Substitutions in a minibinder against glutathione S-transferase

The target is glutathione S-transferase from Actinomycetes.

Target sequence: MEHDILVHLCGTRDWAAAQAAGALRPESLDSAGFVHLSTPQQVHLPANRLYRGRTDLVLLQVDPAKVASPVRWEPGVPGDPEAMLFPHLYGPLPVDAVIGVTAYRPGPDGAFGPAD

Starting minibinder sequence: HLSSEERREIREEAIAILKARKKVLYKEFNAVRAQFDALEAAGKLSEELRRIREEYEKEMRARIGALEELEEFFINHFQ

Predicted starting complex, target first:
């Protein structure tokens, strides 16, 4: 049975730097200890909270079987839907775990919709 | 009444302060969780300790969540 793919939201410049380095190490890895992942159905929530109106974003499609570090499903922020959990990757995101890259653009009002 | 430049400066500084506070809380949270993880791996996590861990994690997530709500306010609503 195939498992659901996860996504990571980042800027195009951060993705380019990660490709050169072999792994993505966002600020959250240093500040919180984990890389934020999402399902495609929930990624608009952090996008609208933190990146509203940005046009330089990509979604990295992540195969969770290809990451070496633990993924924990943990609560998001208080404004997220009740009981919703987000996958947090407690280590760097290897470039080899990224199996697809798509542009992620807001609508005319600057708001992002789900990525599915 | 603040100028557009003054509002931007306050917004940027507030976000930076909130991110710095959040980093301190996460560093502490992750260190304490690592201690509980080690006890669990050693078979030393009693039922009382599991309840203490649960209460601690709930409190820390609430404190981190409050900082994230303030950060969102400055990002989205302090224009």
């Amino acid at each position: 049975m195939e498992h659901d793919i996860l996504v990571h939201l980042c800027g195009t410049r951060d993705w380019a730097a990660a490709q050169a380095a072999g792994a993505l190490r966002p600020e959250s890895l240093d500040s919180a200890g984990f890389v934020h992942l999402s399902t495609p159905q929930q990624v608009h929530l952090p996008a609208n909270r933190l990146y509203r109106g940005r046009t330089d974003l990509v979604l990295l499609q992540v195969d969770p079987a290809k990451v070496a570090s633990p993924v924990r499903w943990e609560p998001g922020v208080p404004g997220d839907p009740e009981a919703m959990l987000f996958p947090h990757l407690y280590g760097p995101l290897p470039v080899d775990a990224v199996i697809g890259v798509t542009a992620y653009r807001p609508g005319p009002d600057g708001a992002f919709g789900p990525a599915d | 009444h603040l100028s557009s430049e003054e509002r931007r400066e306050i917004r940027e500084e507030a976000i930076a302060i909130l991110k710095a506070r959040k980093k301190v809380l996460y560093k502490e949270f992750n260190a304490v969780r690592a201690q509980f993880d080690a006890l669990e791996a050693a078979g030393k996590l009693s039922e009382e300790l599991r309840r203490i861990r649960e209460e601690y994690e709930k409190e820390m997530r609430a404190r981190i969540g409050a900082l994230e709500e303030l950060e969102e306010f400055f990002i989205n609503h302090f224009q």

Every structure and binding outcome here is a prediction, with no experimental measurement behind it.

1. Y26K replaces a tyrosine on the binder's first helix that rests against target A32 and F34. Compared with the starting sequence, our initial working design, the predicted binding outcome is a loss. The mutant cannot be placed reliably on the target, so the tyrosine stays. A flexible, charged lysine is probably a poor substitute for a broad ring on this nonpolar patch.

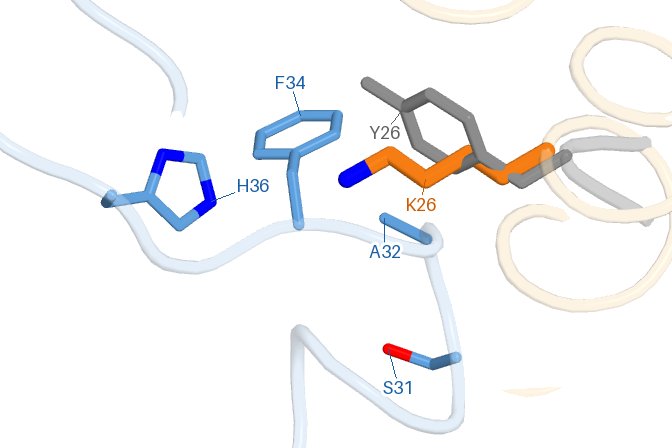
Y26K laid onto the earlier design's pose, with the old side chain in gray, the new one in orange and target S31, A32, F34 and H36 in blue. Here and below, any dashes link polar atoms that lie close in one sampled model; the text counts only contacts that most of the models share.

2. N30D+G65I alters both binder helices: N30, on the first, hydrogen-bonds to the backbone of target A32, and G65, on the second, just grazes target P78. The mutant's predicted affinity sinks below that of the working design, and no dependable binding mode emerges. Aspartate lacks the amide's hydrogen-bond donor, and isoleucine may crowd the target loop, but either substitution could be responsible.

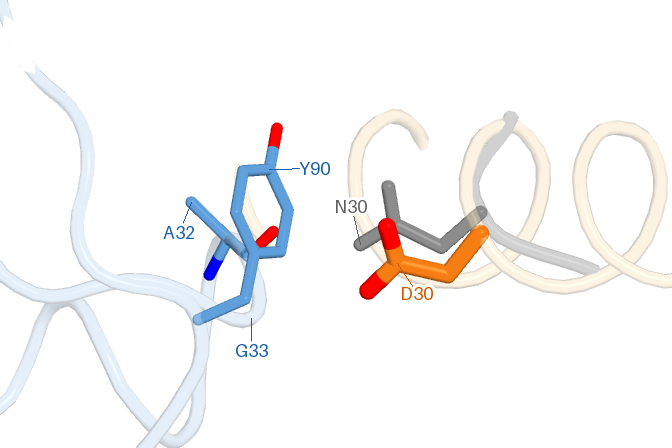
N30D laid onto the earlier design's pose, near target A32, G33 and Y90.

3. Y26V puts a small hydrophobic side chain in place of the ring that covers target A32 and F34. Set against the working design, its computed affinity comes out behind, and its position on the target is uncertain. Since neither lysine nor valine serves, I suspect the patch needs the reach and flat face of the ring.

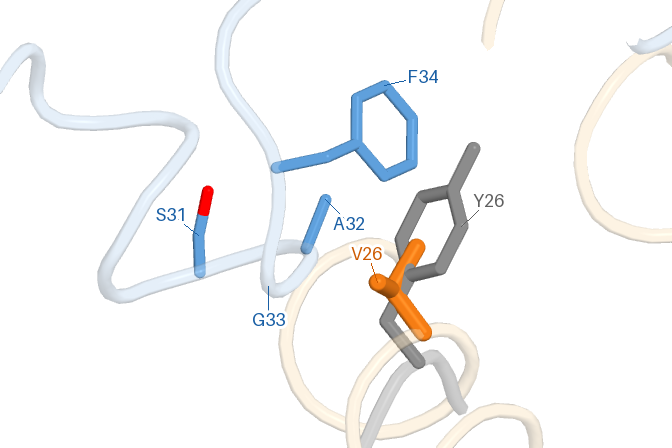
Y26V superimposed on the earlier design's pose, with target S31, A32, G33 and F34.

4. F29R+E69Y changes a first-helix phenylalanine with no persistent target contact and a second-helix glutamate that leans on target P78. Benchmarked against the working design, the mutant ranks higher for predicted binding, and both substitutions are carried forward. R29 hydrogen-bonds to target Y90, while Y69 finds no lasting partner. Elsewhere, binder R53 is no longer close to the like-charged target R72, and binder R61 loses its salt bridge to target E74. The new bond and reduced repulsion may both help, though neither substitution can be credited alone.

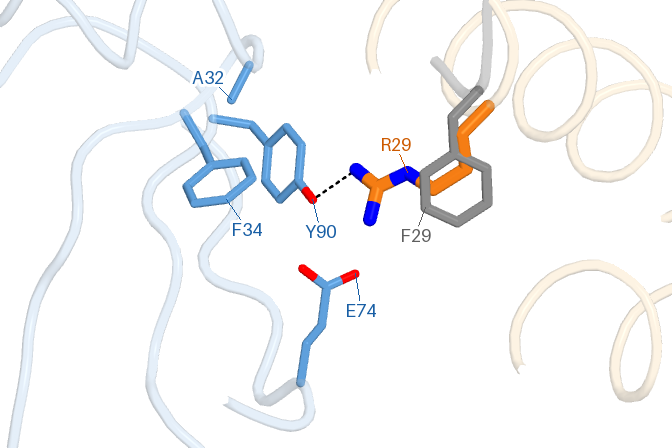
F29R with target A32, F34, E74 and Y90.

5. In R33W+E68M, the first substitution replaces a first-helix arginine that forms a salt bridge with target E74, hydrogen-bonds to target Y90 and lies against target R72 despite their shared charge. The second replaces a second-helix glutamate touching target V77. The modelled affinity trails that of the working design by a wide margin, and no convincing complex forms. Losing the arginine's polar network is a plausible cause, although the methionine may contribute.

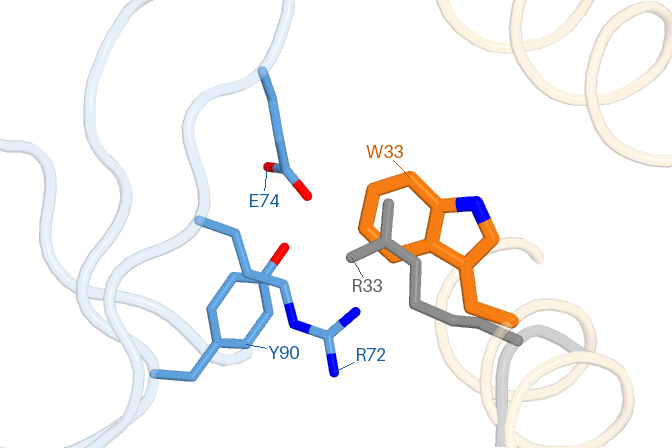
R33W beside target R72, E74 and Y90.

6. E68D shortens the binder glutamate lying against target V77 by one methylene. With the working design as the point of comparison, the predicted binding outcome is a gain, and D68 is kept. The aspartate still touches V77, so the contacts do not explain the improvement. Perhaps a shorter, less mobile acid is easier to accommodate beside this loop.

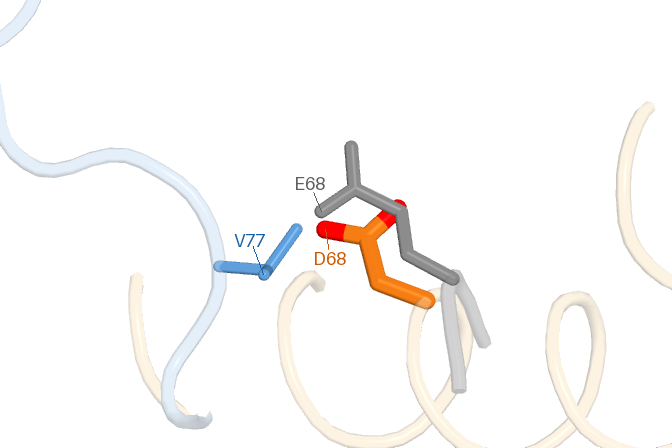
E68D next to target V77.

7. R61W puts a tryptophan on the binder's second helix, where arginine rests on target P75. The mutant's affinity is expected to fall below that of the working design. The indole meets the same proline and gains no other steady partner. Aromatic rings often sit well on proline, but this one seems to add bulk without engaging more of the loop.

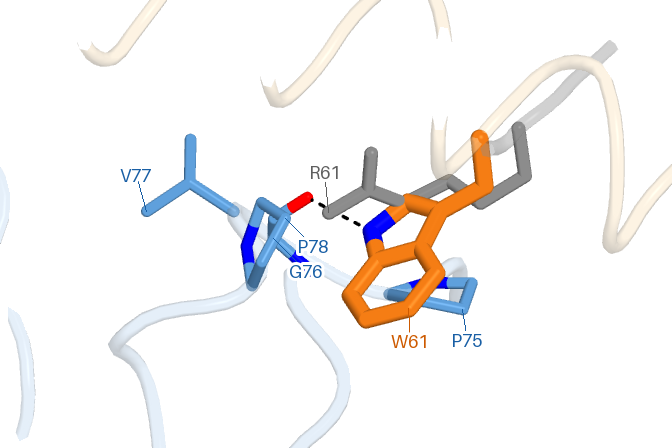
R61W with target P75, G76, V77 and P78.

8. R29E+E72V reverses the charge of the binder arginine bonded to target Y90 and replaces a second-helix glutamate lying along target R49. Set against the working design, the computed affinity comes out far behind, with no trustworthy placement on the target. An acid at binder position 29 could repel target E74, and valine removes a negative charge beside target R49. The two effects cannot be separated here.

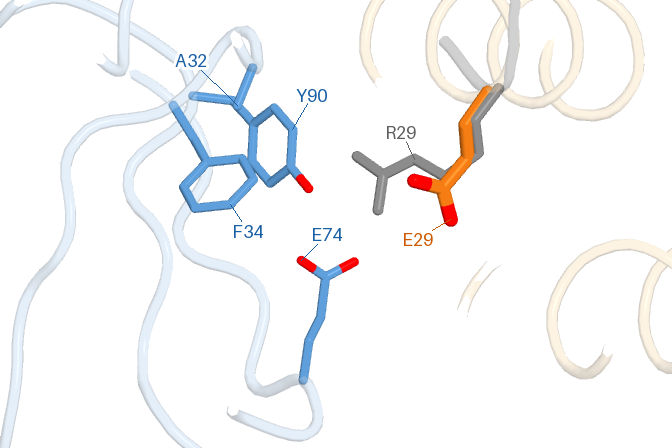
R29E laid onto the earlier design's pose, among target A32, F34, E74 and Y90.

9. G65Y introduces a large ring where the binder's glycine only brushes target P78. The mutant ranks far below the working design for predicted binding. Yet the tyrosine lies across target G76, V77 and P78 and hydrogen-bonds to the G76 backbone, so the contacts alone do not account for the result. One possibility is that a side chain here hinders the close approach of helix and loop.

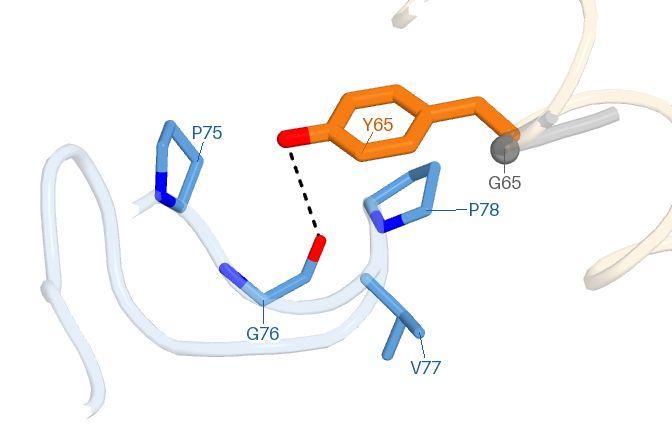
G65Y alongside target P75, G76, V77 and P78.

10. G65S makes a much smaller addition to the same glycine at the edge of target P78. The predicted affinity it confers falls far short of the working design's. Serine makes only the same glancing contact, which offers no explanation. With both a small and a large side chain faring badly, I infer that this position is best left without one.

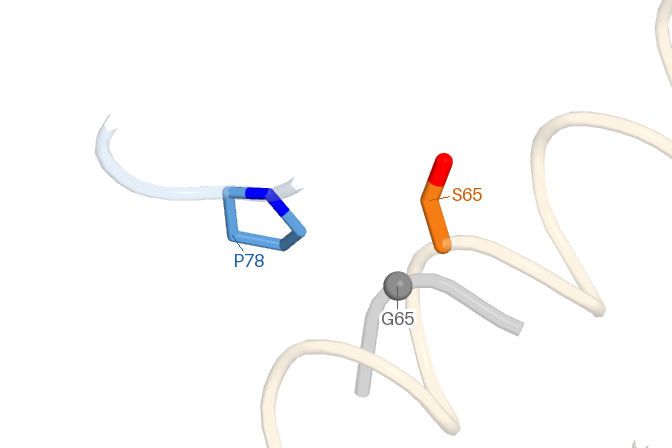
G65S near target P78.

11. R61F exchanges the binder arginine on target P75 for phenylalanine. Relative to the working design, the computed binding outcome is a gain, and F61 is carried forward. The ring contacts target P75, G76, V77 and P78, and binder D68 gains a salt bridge to target R49. A compact phenyl ring apparently fits this largely nonpolar loop in a way that neither arginine nor the bulkier tryptophan does.

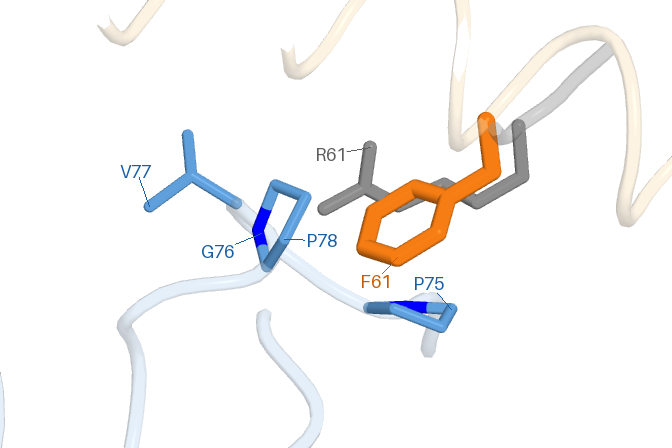
R61F with the target loop residues P75, G76, V77 and P78.

12. E72D shortens the binder acid that runs alongside target R49. The mutant's modelled affinity drops below that of the working design. D72 still touches the arginine, but the salt bridge from binder D68 to that same residue disappears. The two acids sit about a helical turn apart, and glutamate's length may help hold target R49 where D68 can reach it.

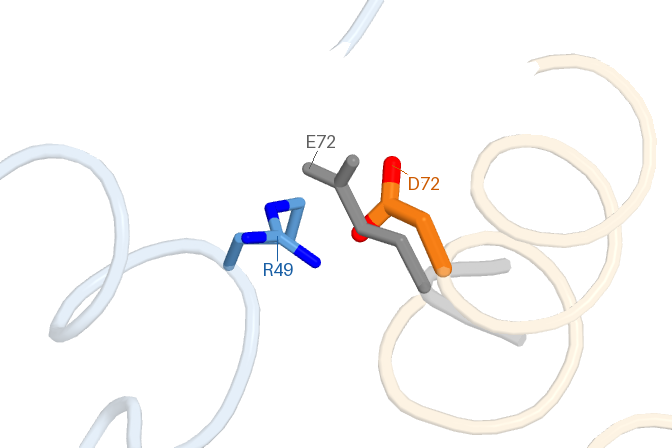
E72D beside target R49.

13. R33Q puts a neutral amide in place of the binder arginine that pairs with target E74, bonds to target Y90 and lies against target R72. Its predicted affinity comes out far behind the working design's. Glutamine makes no stable contact. Binder R29 takes up a salt bridge with target E74, but it and binder R53 now sit near the positive target R72, and binder F61 loses target G76, V77 and P78. R33 therefore seems to help position both helices.

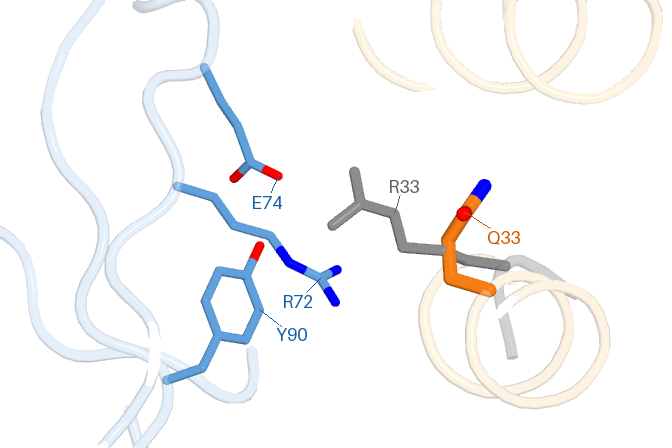
R33Q with target R72, E74 and Y90.

14. F61Q swaps the binder ring spanning target P75 through P78 for a polar side chain. Benchmarked against the working design, the mutant ranks much lower for computed binding. Glutamine keeps target P75 and hydrogen-bonds to the G76 backbone, but gives up V77 and P78. Binder D68 also loses its salt bridge to target R49, and binder I75 its contact with target L50. The hydrogen bond appears to be poor compensation for the ring's nonpolar coverage.

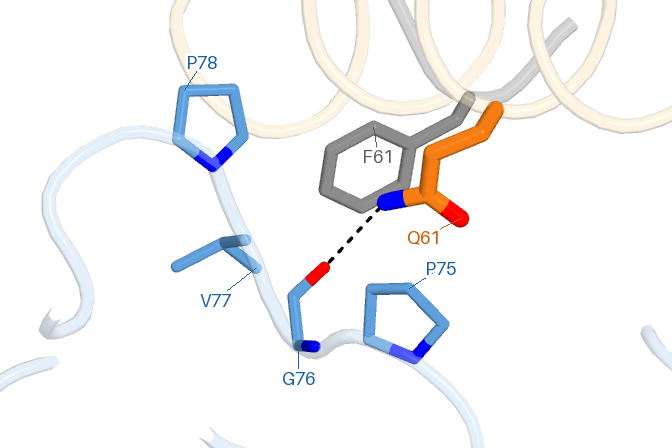
F61Q against target P75, G76, V77 and P78.

15. E72H places an imidazole where the binder's glutamate meets target R49. The affinity predicted for it trails the working design's by a long way. Histidine settles on target L50 instead, while binder I75 loses its contact with that leucine and binder D68 comes away from target V77. As with aspartate, the neighboring contacts suffer, which suggests that both the length and the charge of glutamate matter.

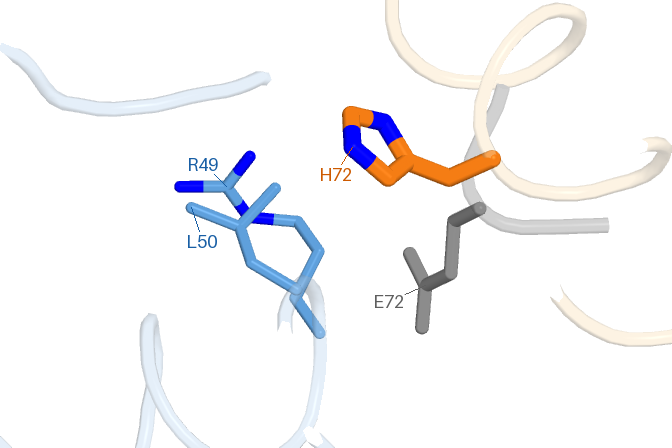
E72H near target R49 and L50.

16. D68L replaces the binder aspartate that touches target V77 and forms a salt bridge with target R49. Compared with the working design, the predicted binding outcome is a large loss. Leucine maintains the valine contact but cannot pair with the arginine. A hydrophobic neighbor is apparently not enough to justify a hydrophobic residue where a short acid can serve both partners.

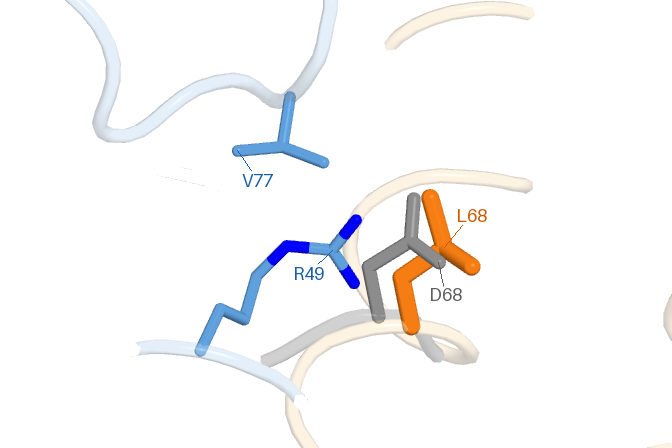
D68L with target R49 and V77.

17. R33Q+D68E removes the binder arginine engaging target R72, E74 and Y90, and lengthens the acid engaging target R49 and V77. The mutant's expected affinity sinks far below that of the working design. Q33 has no steady partner, and E68 only skims R49 and V77. Binder R29 pairs with target E74, but binder R53 and E57 approach like charges on target R72 and E74, respectively, and binder K23 loses its salt bridge to target D30. R33Q is very costly alone, so the share due to D68E is unclear.

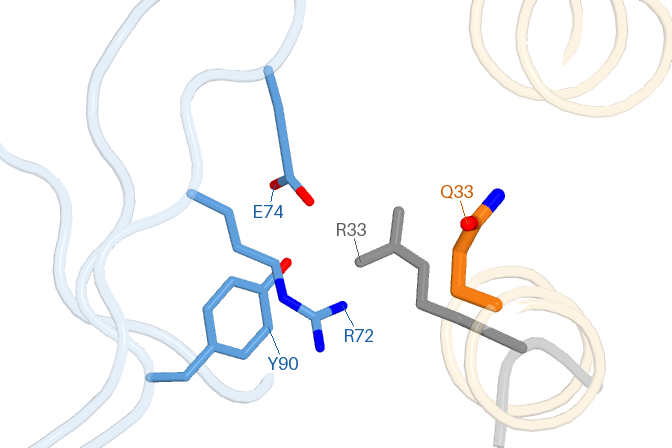
R33Q in the double mutant, with target R72, E74 and Y90.

18. K23V replaces a first-helix lysine that forms a salt bridge with target D30 and lies against target S31. Set against the working design, its modelled affinity comes out behind. Valine preserves the serine contact but has no charge to offer the aspartate, so the missing salt bridge is the likely cost.

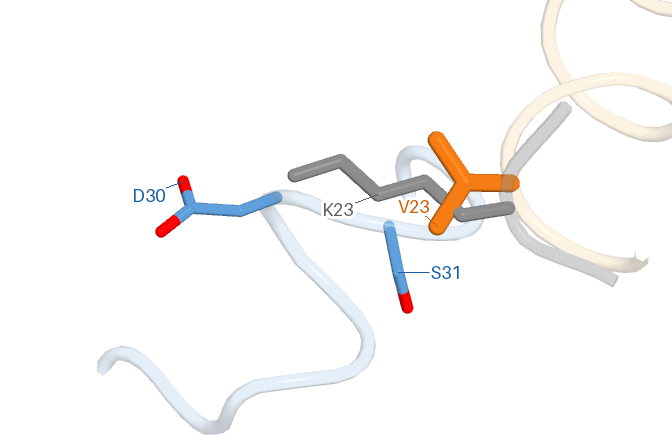
K23V beside target D30 and S31.

19. R29K keeps the positive charge of the binder arginine that hydrogen-bonds to target Y90, but on a shorter side chain. The mutant ranks far lower than the working design for predicted binding. Lysine loses the bond and only grazes target E74, and the salt bridge between binder D68 and target R49 goes too. Charge alone seems insufficient, and the reach and hydrogen-bonding geometry of the guanidinium group probably matter.

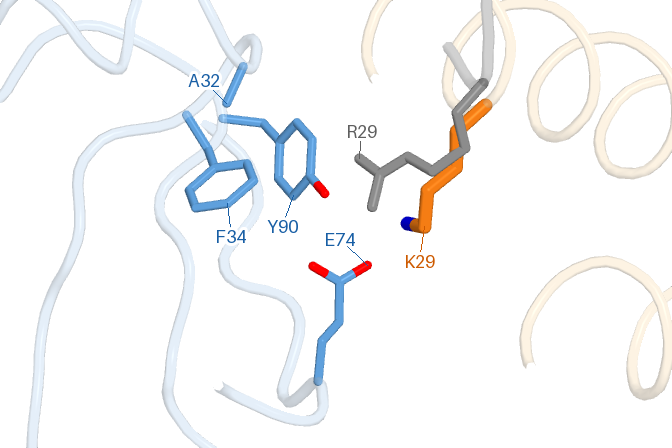
R29K among target A32, F34, E74 and Y90.

The best design overall carries F29R+R61F+E68D+E69Y. Its predicted binding is far better than that of the starting sequence, and its interface is modelled with confidence.

Final sequence: HLSSEERREIREEAIAILKARKKVLYKERNAVRAQFDALEAAGKLSEELRRIREEYEKEMFARIGALDYLEEFFINHFQ

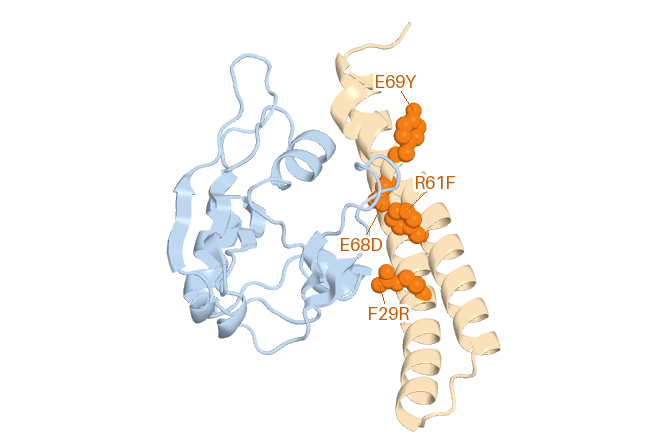
The whole final complex, with the target in pale blue, the binder in pale orange and the side chains that differ from the start as orange spheres.

On the binder's first helix, the predictions favor an aromatic ring surrounded by well-placed polar groups. Y26 covers target A32 and F34, and K23 supplies a positive partner for target D30. Arginine is preferred at both 29 and 33: each hydrogen-bonds to target Y90, and R33 also pairs with target E74, which seems to outweigh its closeness to target R72. Binder K27 and N30 add hydrogen bonds to the backbone of target D30 and A32, respectively, though neither is tested alone.

On the second helix, the predictions favor phenylalanine at 61 to cover the target's P75 to P78 loop, glycine at 65, a short acid at 68 between target V77 and R49, and the longer glutamate at 72 alongside R49. Binder I75 rests on target L50, and binder N76 bonds to the backbone of target N48 and R49. Binder Y69 makes no steady contact, and its own value is unknown.

The changes to avoid, by these predictions, are removing the ring at binder position 26, adding a side chain at 65, putting an oversized or polar residue at 61, and neutralizing the charges at 23, 33, 68 or 72. Even swaps that keep the charge, such as lysine at 29 or aspartate at 72, are disfavored, so each side chain appears to need a suitable length and shape as well as suitable chemistry.